# Mutating a minibinder against the major tail protein

Target, the major tail protein: MASRPIDARGWIFEVRDAEATTETWLPIGLLTSWNRNESENEETADTTTNDSEGYYSQDVMQRGAIIEVEGLYAQVTSGTPDPGQAYIDNEWAYRLGADSQNEIRWRHKTQSVWVIWDATVTPGEQSGGTNDKTSWGATFTRCGKPRTAPVAGGGTT

Starting binder: HLSEEEKEKKLQELIENFKLFMELMKDRLEILIEEYIEVSQSDPEEAKKVLKQIEQLIKMMKGSIEDFIEKFIEILQ

This is the structural model for those sequences.
């Protein structure tokens, strides 16, 4: 079943700044739509594992879950770069091999927990003629199992 | 140098993108303000991180307004 894009208003996506010495999350702003294909691929991956931990956690789980995001390209549409877009375009997307993984987290504004993925990123998928210089996008492919964390301070109580 | 029809199309696109940008920024700012209020009484260090995000967002909004004005004037010329 093909998933339809979801209106991104109310959804928060952030990328971990791996260069920062303290835990730092950069918002990925200006998103207009996103989609997730997680449960279909996870079911297939689960049937191939033998429940021994760690053996397939990176390769199989990574192929089984993706998030695609799309929105306005802040640098082009406003002249001011968005921290998350800039980090993905200028830092994360150039990392290769063992350095290619980074963390993202996401939640709806009404939820009290973050979902956290270790993931790889593919910068914008240019599939149609409607994607011009004003559009920004990225595809995140999950590595291993997702994690959760409470929203700091007040979201859990 | 653009025809009048091309100017109108570019202005329409610029205005539409600016409106959407500001709507997205407003929604994000509301979320961050609520988060700041929730954290400020229980976790001052996290409140400081949220405040930095608010400051960055305001900086982006300011830059976007300046850029919009500049591009708007450029298209009219």
């Amino acid at each position: 079943m093909a998933s339809r894009p979801i209106d991104a208003r109310g959804w928060i996506f952030e990328v971990r700044d791996a260069e920062a010495t303290t835990e730092t999350w950069l918002p990925i702003g200006l998103l207009t739509s996103w989609n997730r294909n997680e449960s279909e691929n996870e079911e297939t991956a689960d049937t191939t594992t033998n429940d021994s931990e760690g053996y397939y956690s990176q390769d199989v789980m990574q192929r089984g879950a993706i998030i695609e995001v799309e929105g306005l390209y802040a640098q082009v549409t406003s002249g001011t770069p968005d921290p998350g877009q800039a980090y993905i375009d200028n830092e994360w997307a150039y990392r290769l091999g063992a350095d290619s993984q980074n963390e993202i987290r996401w939640r709806h504004k009404t939820q009290s927990v973050w979902v956290i993925w270790d993931a790889t990123v593919t910068p914008g998928e240019q599939s149609g003629g409607t994607n011009d210089k004003t559009s920004w996008g990225a595809t995140f492919t999950r590595c291993g199992k997702p994690r959760t964390a409470p929203v700091a301070g007040g979201g859990t109580t | 140098h653009l025809s009048e029809e091309e100017k109108e199309k570019k202005l329409q696109e610029l205005i539409e993108n600016f409106k959407l940008f500001m709507e997205l920024m407003k929604d994000r700012l509301e979320i961050l303000i609520e988060e700041y209020i929730e954290v400020s009484q229980s976790d001052p260090e996290e409140a400081k991180k949220v405040l930095k995000q608010i400051e960055q967002l305001i900086k982006m909004m300011k830059g976007s307004i300046e850029d919009f004005i500049e591009k708007f004037i450029e298209i009219l010329q």

Every structure and binding effect described here is a computational prediction, not a measurement.

## Glu38 to Asp, Glu46 to Lys, Lys71 to Tyr

How do these binder mutations compare with the starting design, the first reference? The candidate scores below it. On helix 2, Glu46 had rested against target Ala152 and Lys71 had hydrogen-bonded to the Val76 backbone, while Glu38 on helix 1 had no steady partner. The candidate cannot be placed reliably, so the cause is unclear.

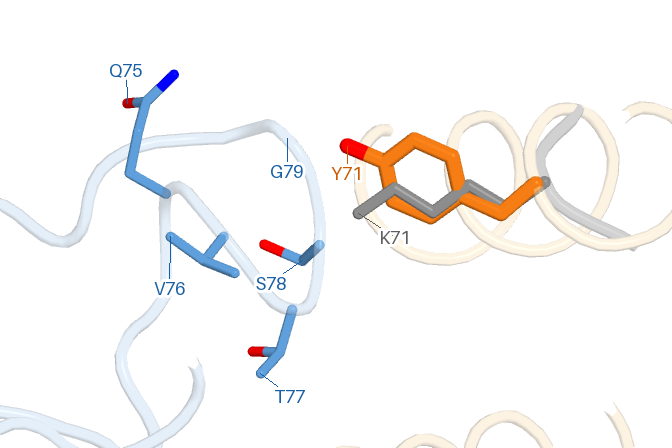
Lys71 (gray) to Tyr (orange), overlaid on the reference pose, with target Gln75 through Gly79 in blue. Here and below, any dashes link polar atoms that lie close in one sampled model; the discussion ignores those that don't recur across predictions.

## Leu20 to Val, Val39 to Glu, Ser64 to Asn

What comes of a shorter side chain and an acid on helix 1, plus an amide on helix 2? Predicted binding is reduced. Leu20 had met target Thr32 and Leu72, Val39 target Gly153, and Ser64 target Ser78. Packing may suffer, but the new pose is too uncertain to tell.

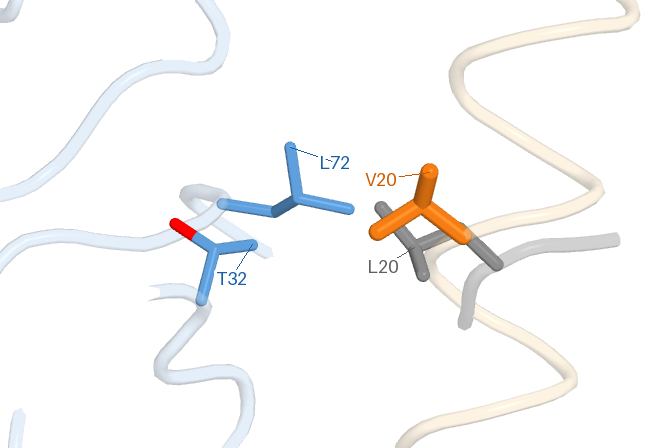
Leu20 to Val, beside target Thr32 and Leu72.

## Glu38 to Arg, Lys49 to Arg

How does an arginine on each helix fare? The candidate scores above the reference and replaces it. Arg38 lies near target Arg107, while Arg49 trades lysine's hydrogen bond to the target's Glu23 backbone for a place near Arg105. Like charges repel, so these contacts do not explain the gain.

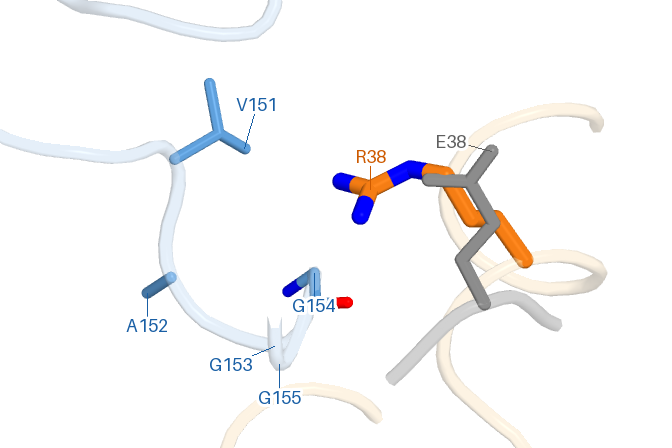
Glu38 to Arg, beside target Val151 through Gly155.

## Asn17 to Tyr, Gln56 to Ile

What if an amide on each helix becomes more hydrophobic? The modelled interface improves greatly, and both mutations join the reference. Asn17 only grazed target Leu72; Tyr17 lies against Leu72, Gln75 and Thr134 and hydrogen-bonds to the Tyr73 backbone. Ile56 settles onto target Pro83, which glutamine hardly reached. Both plausibly bury more nonpolar surface, though their shares cannot be separated.

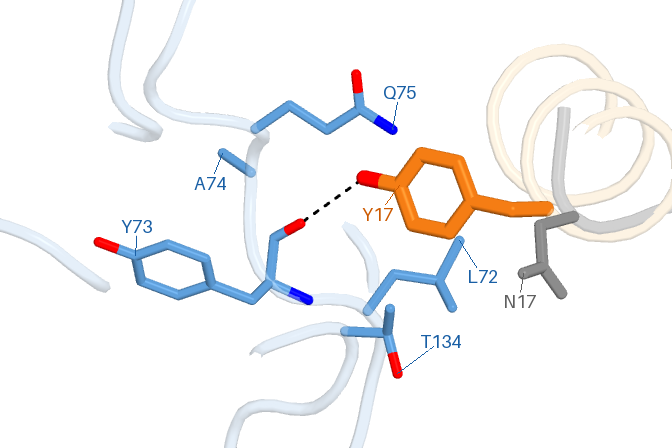
Asn17 to Tyr, with target Leu72, Tyr73, Gln75 and Thr134.

## Tyr17 to Ile, Met25 to Gln

Does helix 1 gain or lose from a branched side chain and an amide? This candidate is expected to be a weaker binder. Ile17 loses tyrosine's packing and hydrogen bond, merely brushing target Leu72. Gln25 keeps methionine's contact with target Leu30, so the missing ring is the likelier cause.

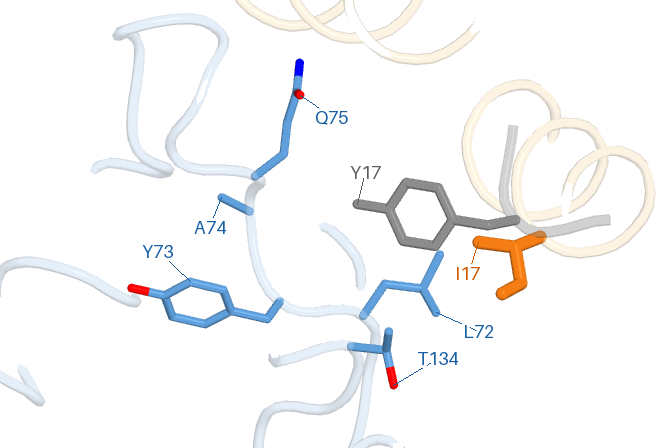
Tyr17 to Ile, near target Leu72, Tyr73 and Thr134.

## Asp27 to Tyr, Arg49 to Trp, Asp67 to His

What happens when rings replace charges on both helices? The candidate scores far below the reference and has no dependable pose. Asp27 had skimmed target Arg9, Arg49 had no consistent partner in this reference, and Asp67 had hydrogen-bonded to target Thr77. Losing that bond or adding bulk could be responsible.

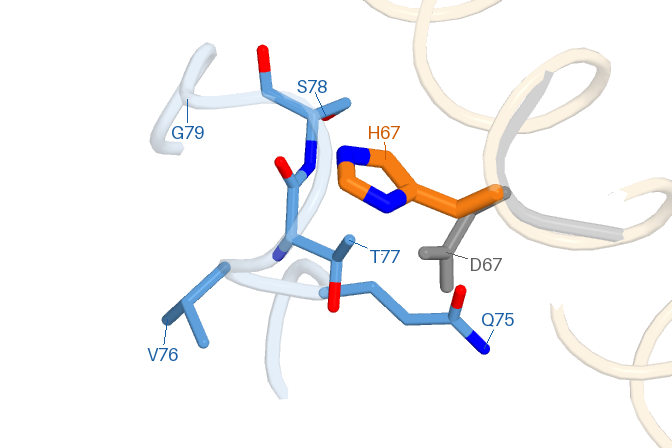
Asp67 to His, overlaid on the reference pose beside target Gln75 through Gly79.

## Arg38 to Lys, Asp67 to Asn

Do conservative swaps, one per helix, matter? Here the modelled interface deteriorates. In the reference, Arg38 hydrogen-bonds to the backbone of target Ala152 and Gly153, whereas Lys38 scarcely reaches Gly153. Asn67 touches target Thr77 without aspartate's hydrogen bond, and binder Tyr17 shifts its backbone bond from target Tyr73 to Thr134. The exact polar groups appear to matter.

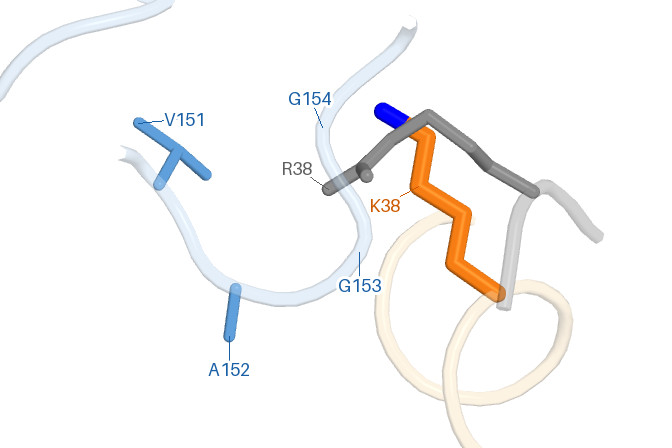
Arg38 to Lys, beside target Val151 through Gly154.

## Leu24 to Tyr, Val39 to Thr

How does helix 1 respond to hydroxyl-bearing side chains? Predicted binding falls sharply. Leu24 sat against target Arg9, Leu30 and Leu72; Tyr24 keeps Arg9 but leaves those leucines for Leu31 and Thr32, perhaps because the ring is too large. Thr39 loosens valine's contact with target Gly153, and binder Arg38 loses its bond to target Ala152.

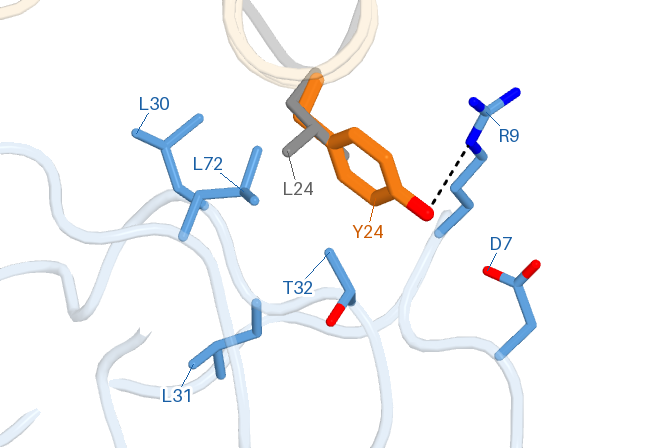
Leu24 to Tyr, among target Arg9, Leu30, Leu31, Thr32 and Leu72.

## Phe21 to Trp, Asp43 to Glu, Lys59 to Arg

What about larger residues in helix 1, the loop and helix 2? By the model, the candidate is less likely to bind. Trp21 keeps target Leu30 and adds Leu72, Glu43 stays at the fringe of target Gly153, and Arg59 closes on target Thr80. Added contact does not explain the loss, though binder Arg38 also nears the target's positive Arg107.

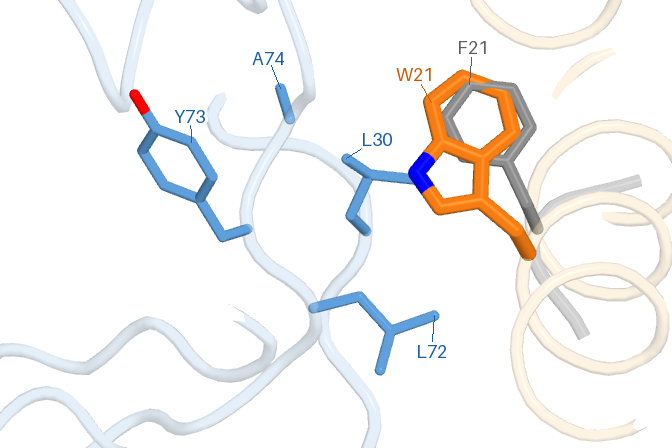
Phe21 to Trp, with target Leu30, Leu72 and Ala74.

## Glu46 to Trp, Met60 to Ala, Asp67 to Ser

Where does enlarging one helix 2 residue and trimming two lead? The candidate lands far below the reference, with its placement unresolved. Glu46 had touched target Ala152, Met60 had covered target Thr80 and Asp82, and Asp67 had bonded to target Thr77. Alanine probably cannot fill methionine's space, but any of the mutations could contribute.

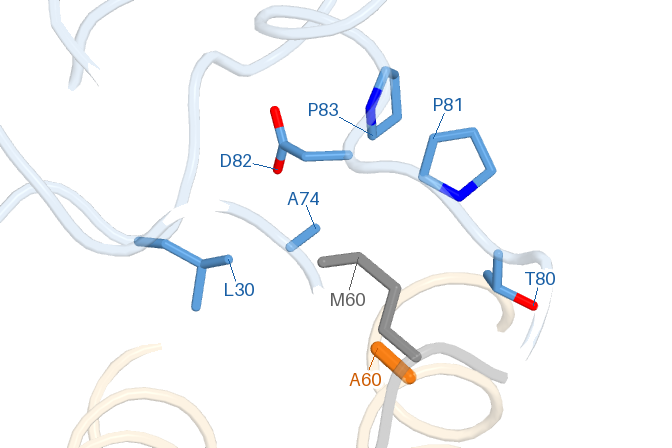
Met60 to Ala, overlaid on the reference pose near target Leu30 and Thr80 through Pro83.

## Leu20 to Lys, Gly63 to Met

What do a charge on helix 1 and a new side chain on helix 2 do? They reduce predicted binding. Lys20 meets target Leu72 as leucine did, and Met63 leans on target Ser78, which glycine only skirted. The contacts show no loss, though a charge beside a leucine may be costly.

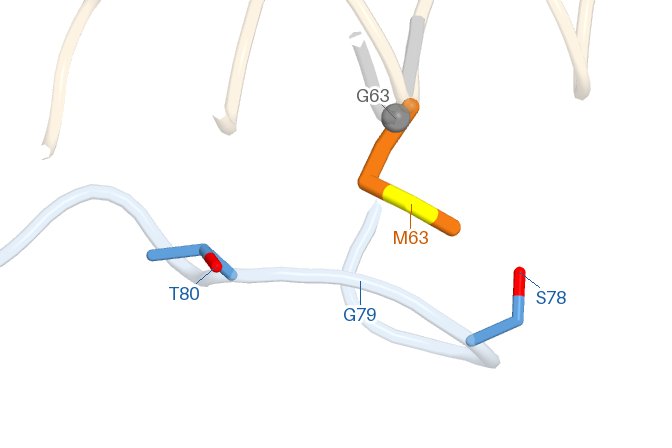
Gly63 to Met, beside target Ser78, Gly79 and Thr80.

## Tyr17 to Arg, Leu20 to Val

How do these mutations, a turn apart on helix 1, perform? A much weaker binder is expected. Arg17 retains only a faint touch on target Thr134, without tyrosine's backbone bond, and Val20 withdraws from target Leu72. Together they probably leave that leucine less covered.

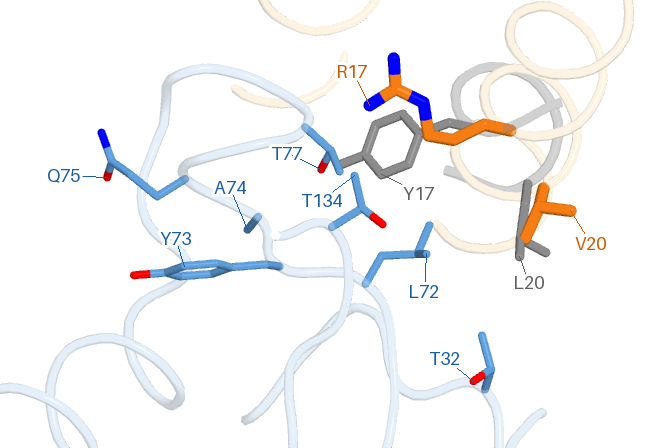
Tyr17 to Arg and Leu20 to Val, around target Thr32, Leu72 and Thr134.

## Gly63 to Thr, Asp67 to Asn

And neutral polar residues on adjacent turns of helix 2? The modelled interface deteriorates. Thr63, like glycine, makes only glancing contact around target Ser78. Asn67 again lacks the hydrogen bond to target Thr77, and binder Arg38 loses its bond to target Ala152. The repeat suggests that aspartate suits position 67, although it is never changed alone.

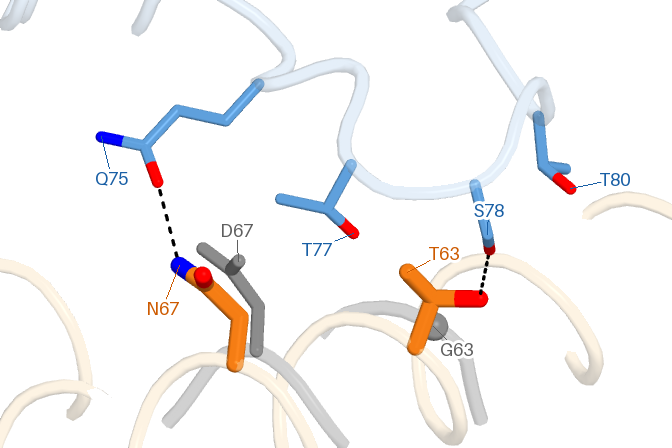
Gly63 to Thr and Asp67 to Asn, facing target Thr77, Ser78 and Thr80.

## Tyr17 to Asn, Lys71 to Leu

What follows from restoring asparagine on helix 1 and adding leucine to helix 2? The model makes binding far less likely. Asn17 only brushes target Leu72 and Thr134 and forms no bond to Tyr73. Leu71 has no lasting contact, but lysine was already marginal at target Gln75, which points to the lost tyrosine.

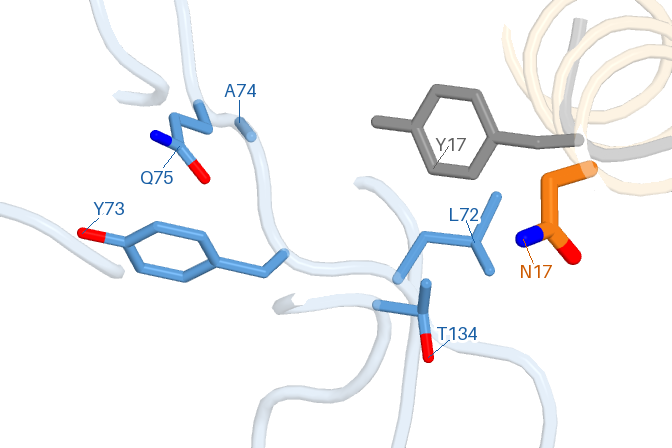
Tyr17 to Asn, near target Leu72, Tyr73, Gln75 and Thr134.

## Val39 to Ile, Lys59 to Arg

Does a little extra size on each helix make a difference? Predicted binding is essentially unchanged, and the reference stays. Ile39 rests on target Gly153 as valine did. Arg59 fits more closely than lysine against target Thr80, apparently to little effect.

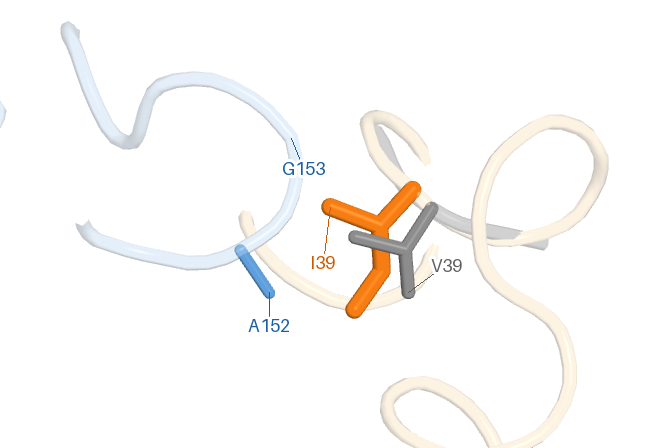
Val39 to Ile, beside target Ala152 and Gly153.

## Leu24 to Gln, Asp43 to Asn

How do amides in helix 1 and the loop fare? The candidate scores far below the reference, and its position on the target is uncertain. Asp43 hardly met target Gly153, whereas Leu24 nestled among target Arg9, Leu30 and Leu72. A polar group in that largely hydrophobic spot is the likelier problem.

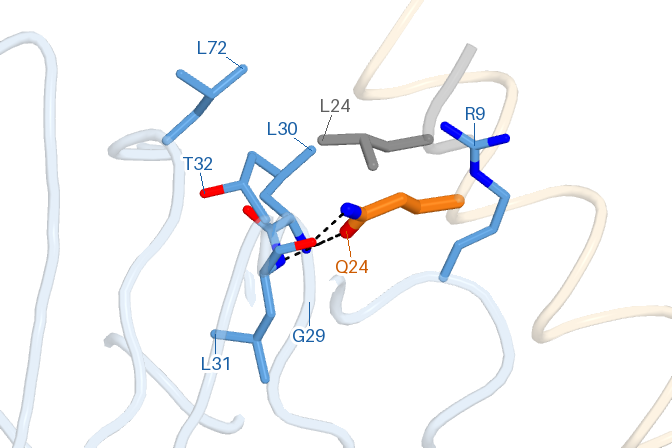
Leu24 to Gln, among target Arg9, Leu30 and Leu72.

## Tyr17 to Phe, Leu20 to Arg, Leu24 to Ser

What if one face of helix 1 is reworked? Predicted binding is greatly reduced, and no trustworthy pose emerges. All the original residues lay against target Leu72, which polar replacements for the leucines probably suit poorly. Phe17 also lacks tyrosine's hydroxyl, but that effect cannot be singled out.

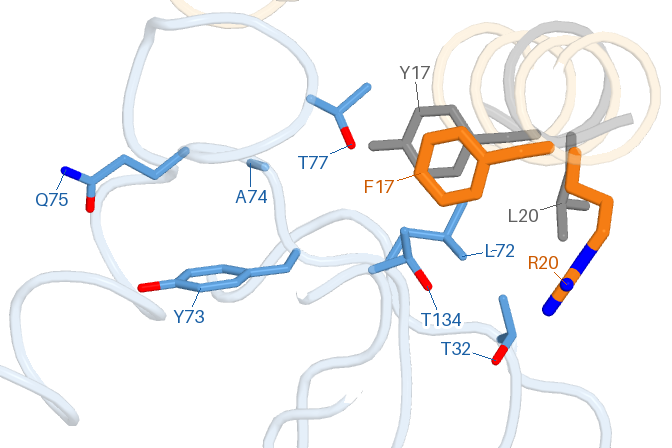
Tyr17 to Phe and Leu20 to Arg, near target Leu72, Tyr73 and Thr134.

## Phe21 to Leu, Leu32 to Phe, Gln53 to Phe

What results from moving a ring along helix 1 and adding one to helix 2? The modelled interface improves, making this candidate the reference. Leu21 keeps target Leu30 and adds Leu72 and Ala74. Phe32 reaches target Pro27 where leucine had no stable partner, and Phe53 extends glutamine's Pro27 contact to Leu26 and Pro83.

Binder Arg28 also gains target Gly29, and binder Arg49 bonds to the target's Trp25 backbone. Aromatic rings often sit well against prolines, which may help, but the credit belongs to the set.

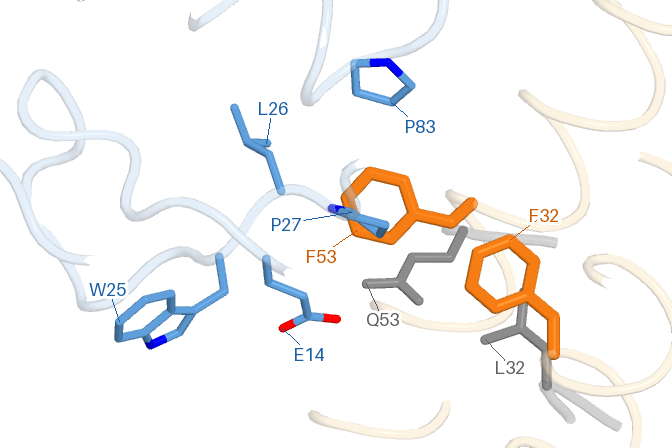
Leu32 to Phe and Gln53 to Phe, around target Leu26, Pro27 and Pro83.

## Leu21 to Ile, Ile31 to Val, Lys59 to Arg

Do subtle changes of shape on helix 1, with arginine on helix 2, shift the outcome? The candidate scores below the reference. Ile21 exchanges target Ala74 for Thr77, Val31 keeps target Ile12 but loses Lys109, and position 59 remains marginal at target Thr80. Binder Tyr17 also loses its bond to target Tyr73, and a new bond from binder Ser64 to the target's Thr77 backbone seemingly fails to compensate.

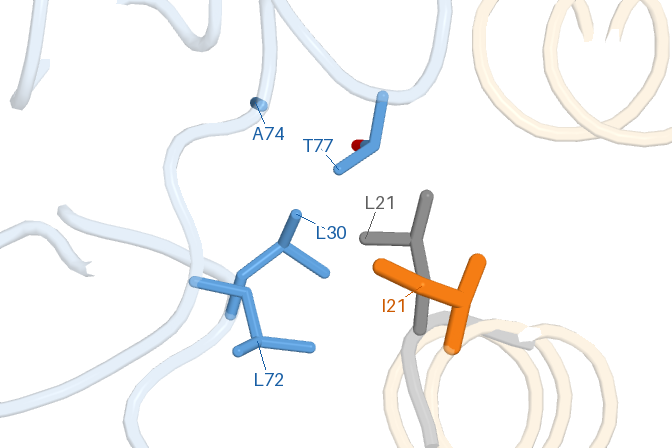
Leu21 to Ile, among target Leu30, Leu72, Ala74 and Thr77.

## What this target wants from a binder

The best design scores far above the start, with a confidently predicted interface. It carries Asn17 to Tyr, Phe21 to Leu, Leu32 to Phe, Glu38 to Arg, Lys49 to Arg, Gln53 to Phe and Gln56 to Ile.

Final binder: HLSEEEKEKKLQELIEYFKLLMELMKDRLEIFIEEYIRVSQSDPEEAKRVLKFIEILIKMMKGSIEDFIEKFIEILQ

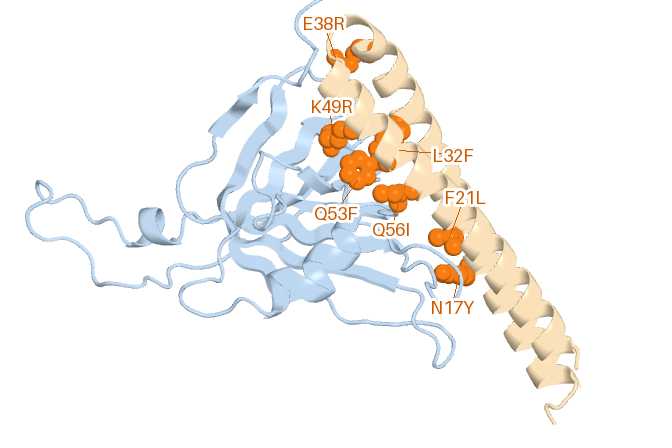
The final complex, with the target pale blue, the binder pale orange and the mutated side chains as orange spheres.

Because mutations come in groups, preferences at single positions are inferences. The predictions favor a hydrophobic helix 1 face over target Leu30 and Leu72: leucines at binder positions 20, 21 and 24, beside a tyrosine at 17 that both packs and bonds to the target backbone. They also favor nonpolar cover for target Pro27 and Pro83 from binder Phe32, Phe53 and Ile56, with Ile31 and Met60 retained.

Around this core, the favored polar residues are Arg38, bonding to the backbone of target Ala152 and Gly153, and Asp67, bonding to target Thr77 and Ser78. The final model also has salt bridges from binder Asp27, Glu34, Glu35, Arg49 and Lys71 to target Arg9, Lys109, Arg107, Glu14 and Asp132, respectively, though their individual value is untested.

The predictions argue against removing the ring at 17, shortening or charging position 20, putting polar or bulky residues at 24, and giving up the hydrogen bonds at 38 and 67. Extra contact alone, as at 59 or 63, brings no predicted gain in the combinations tried.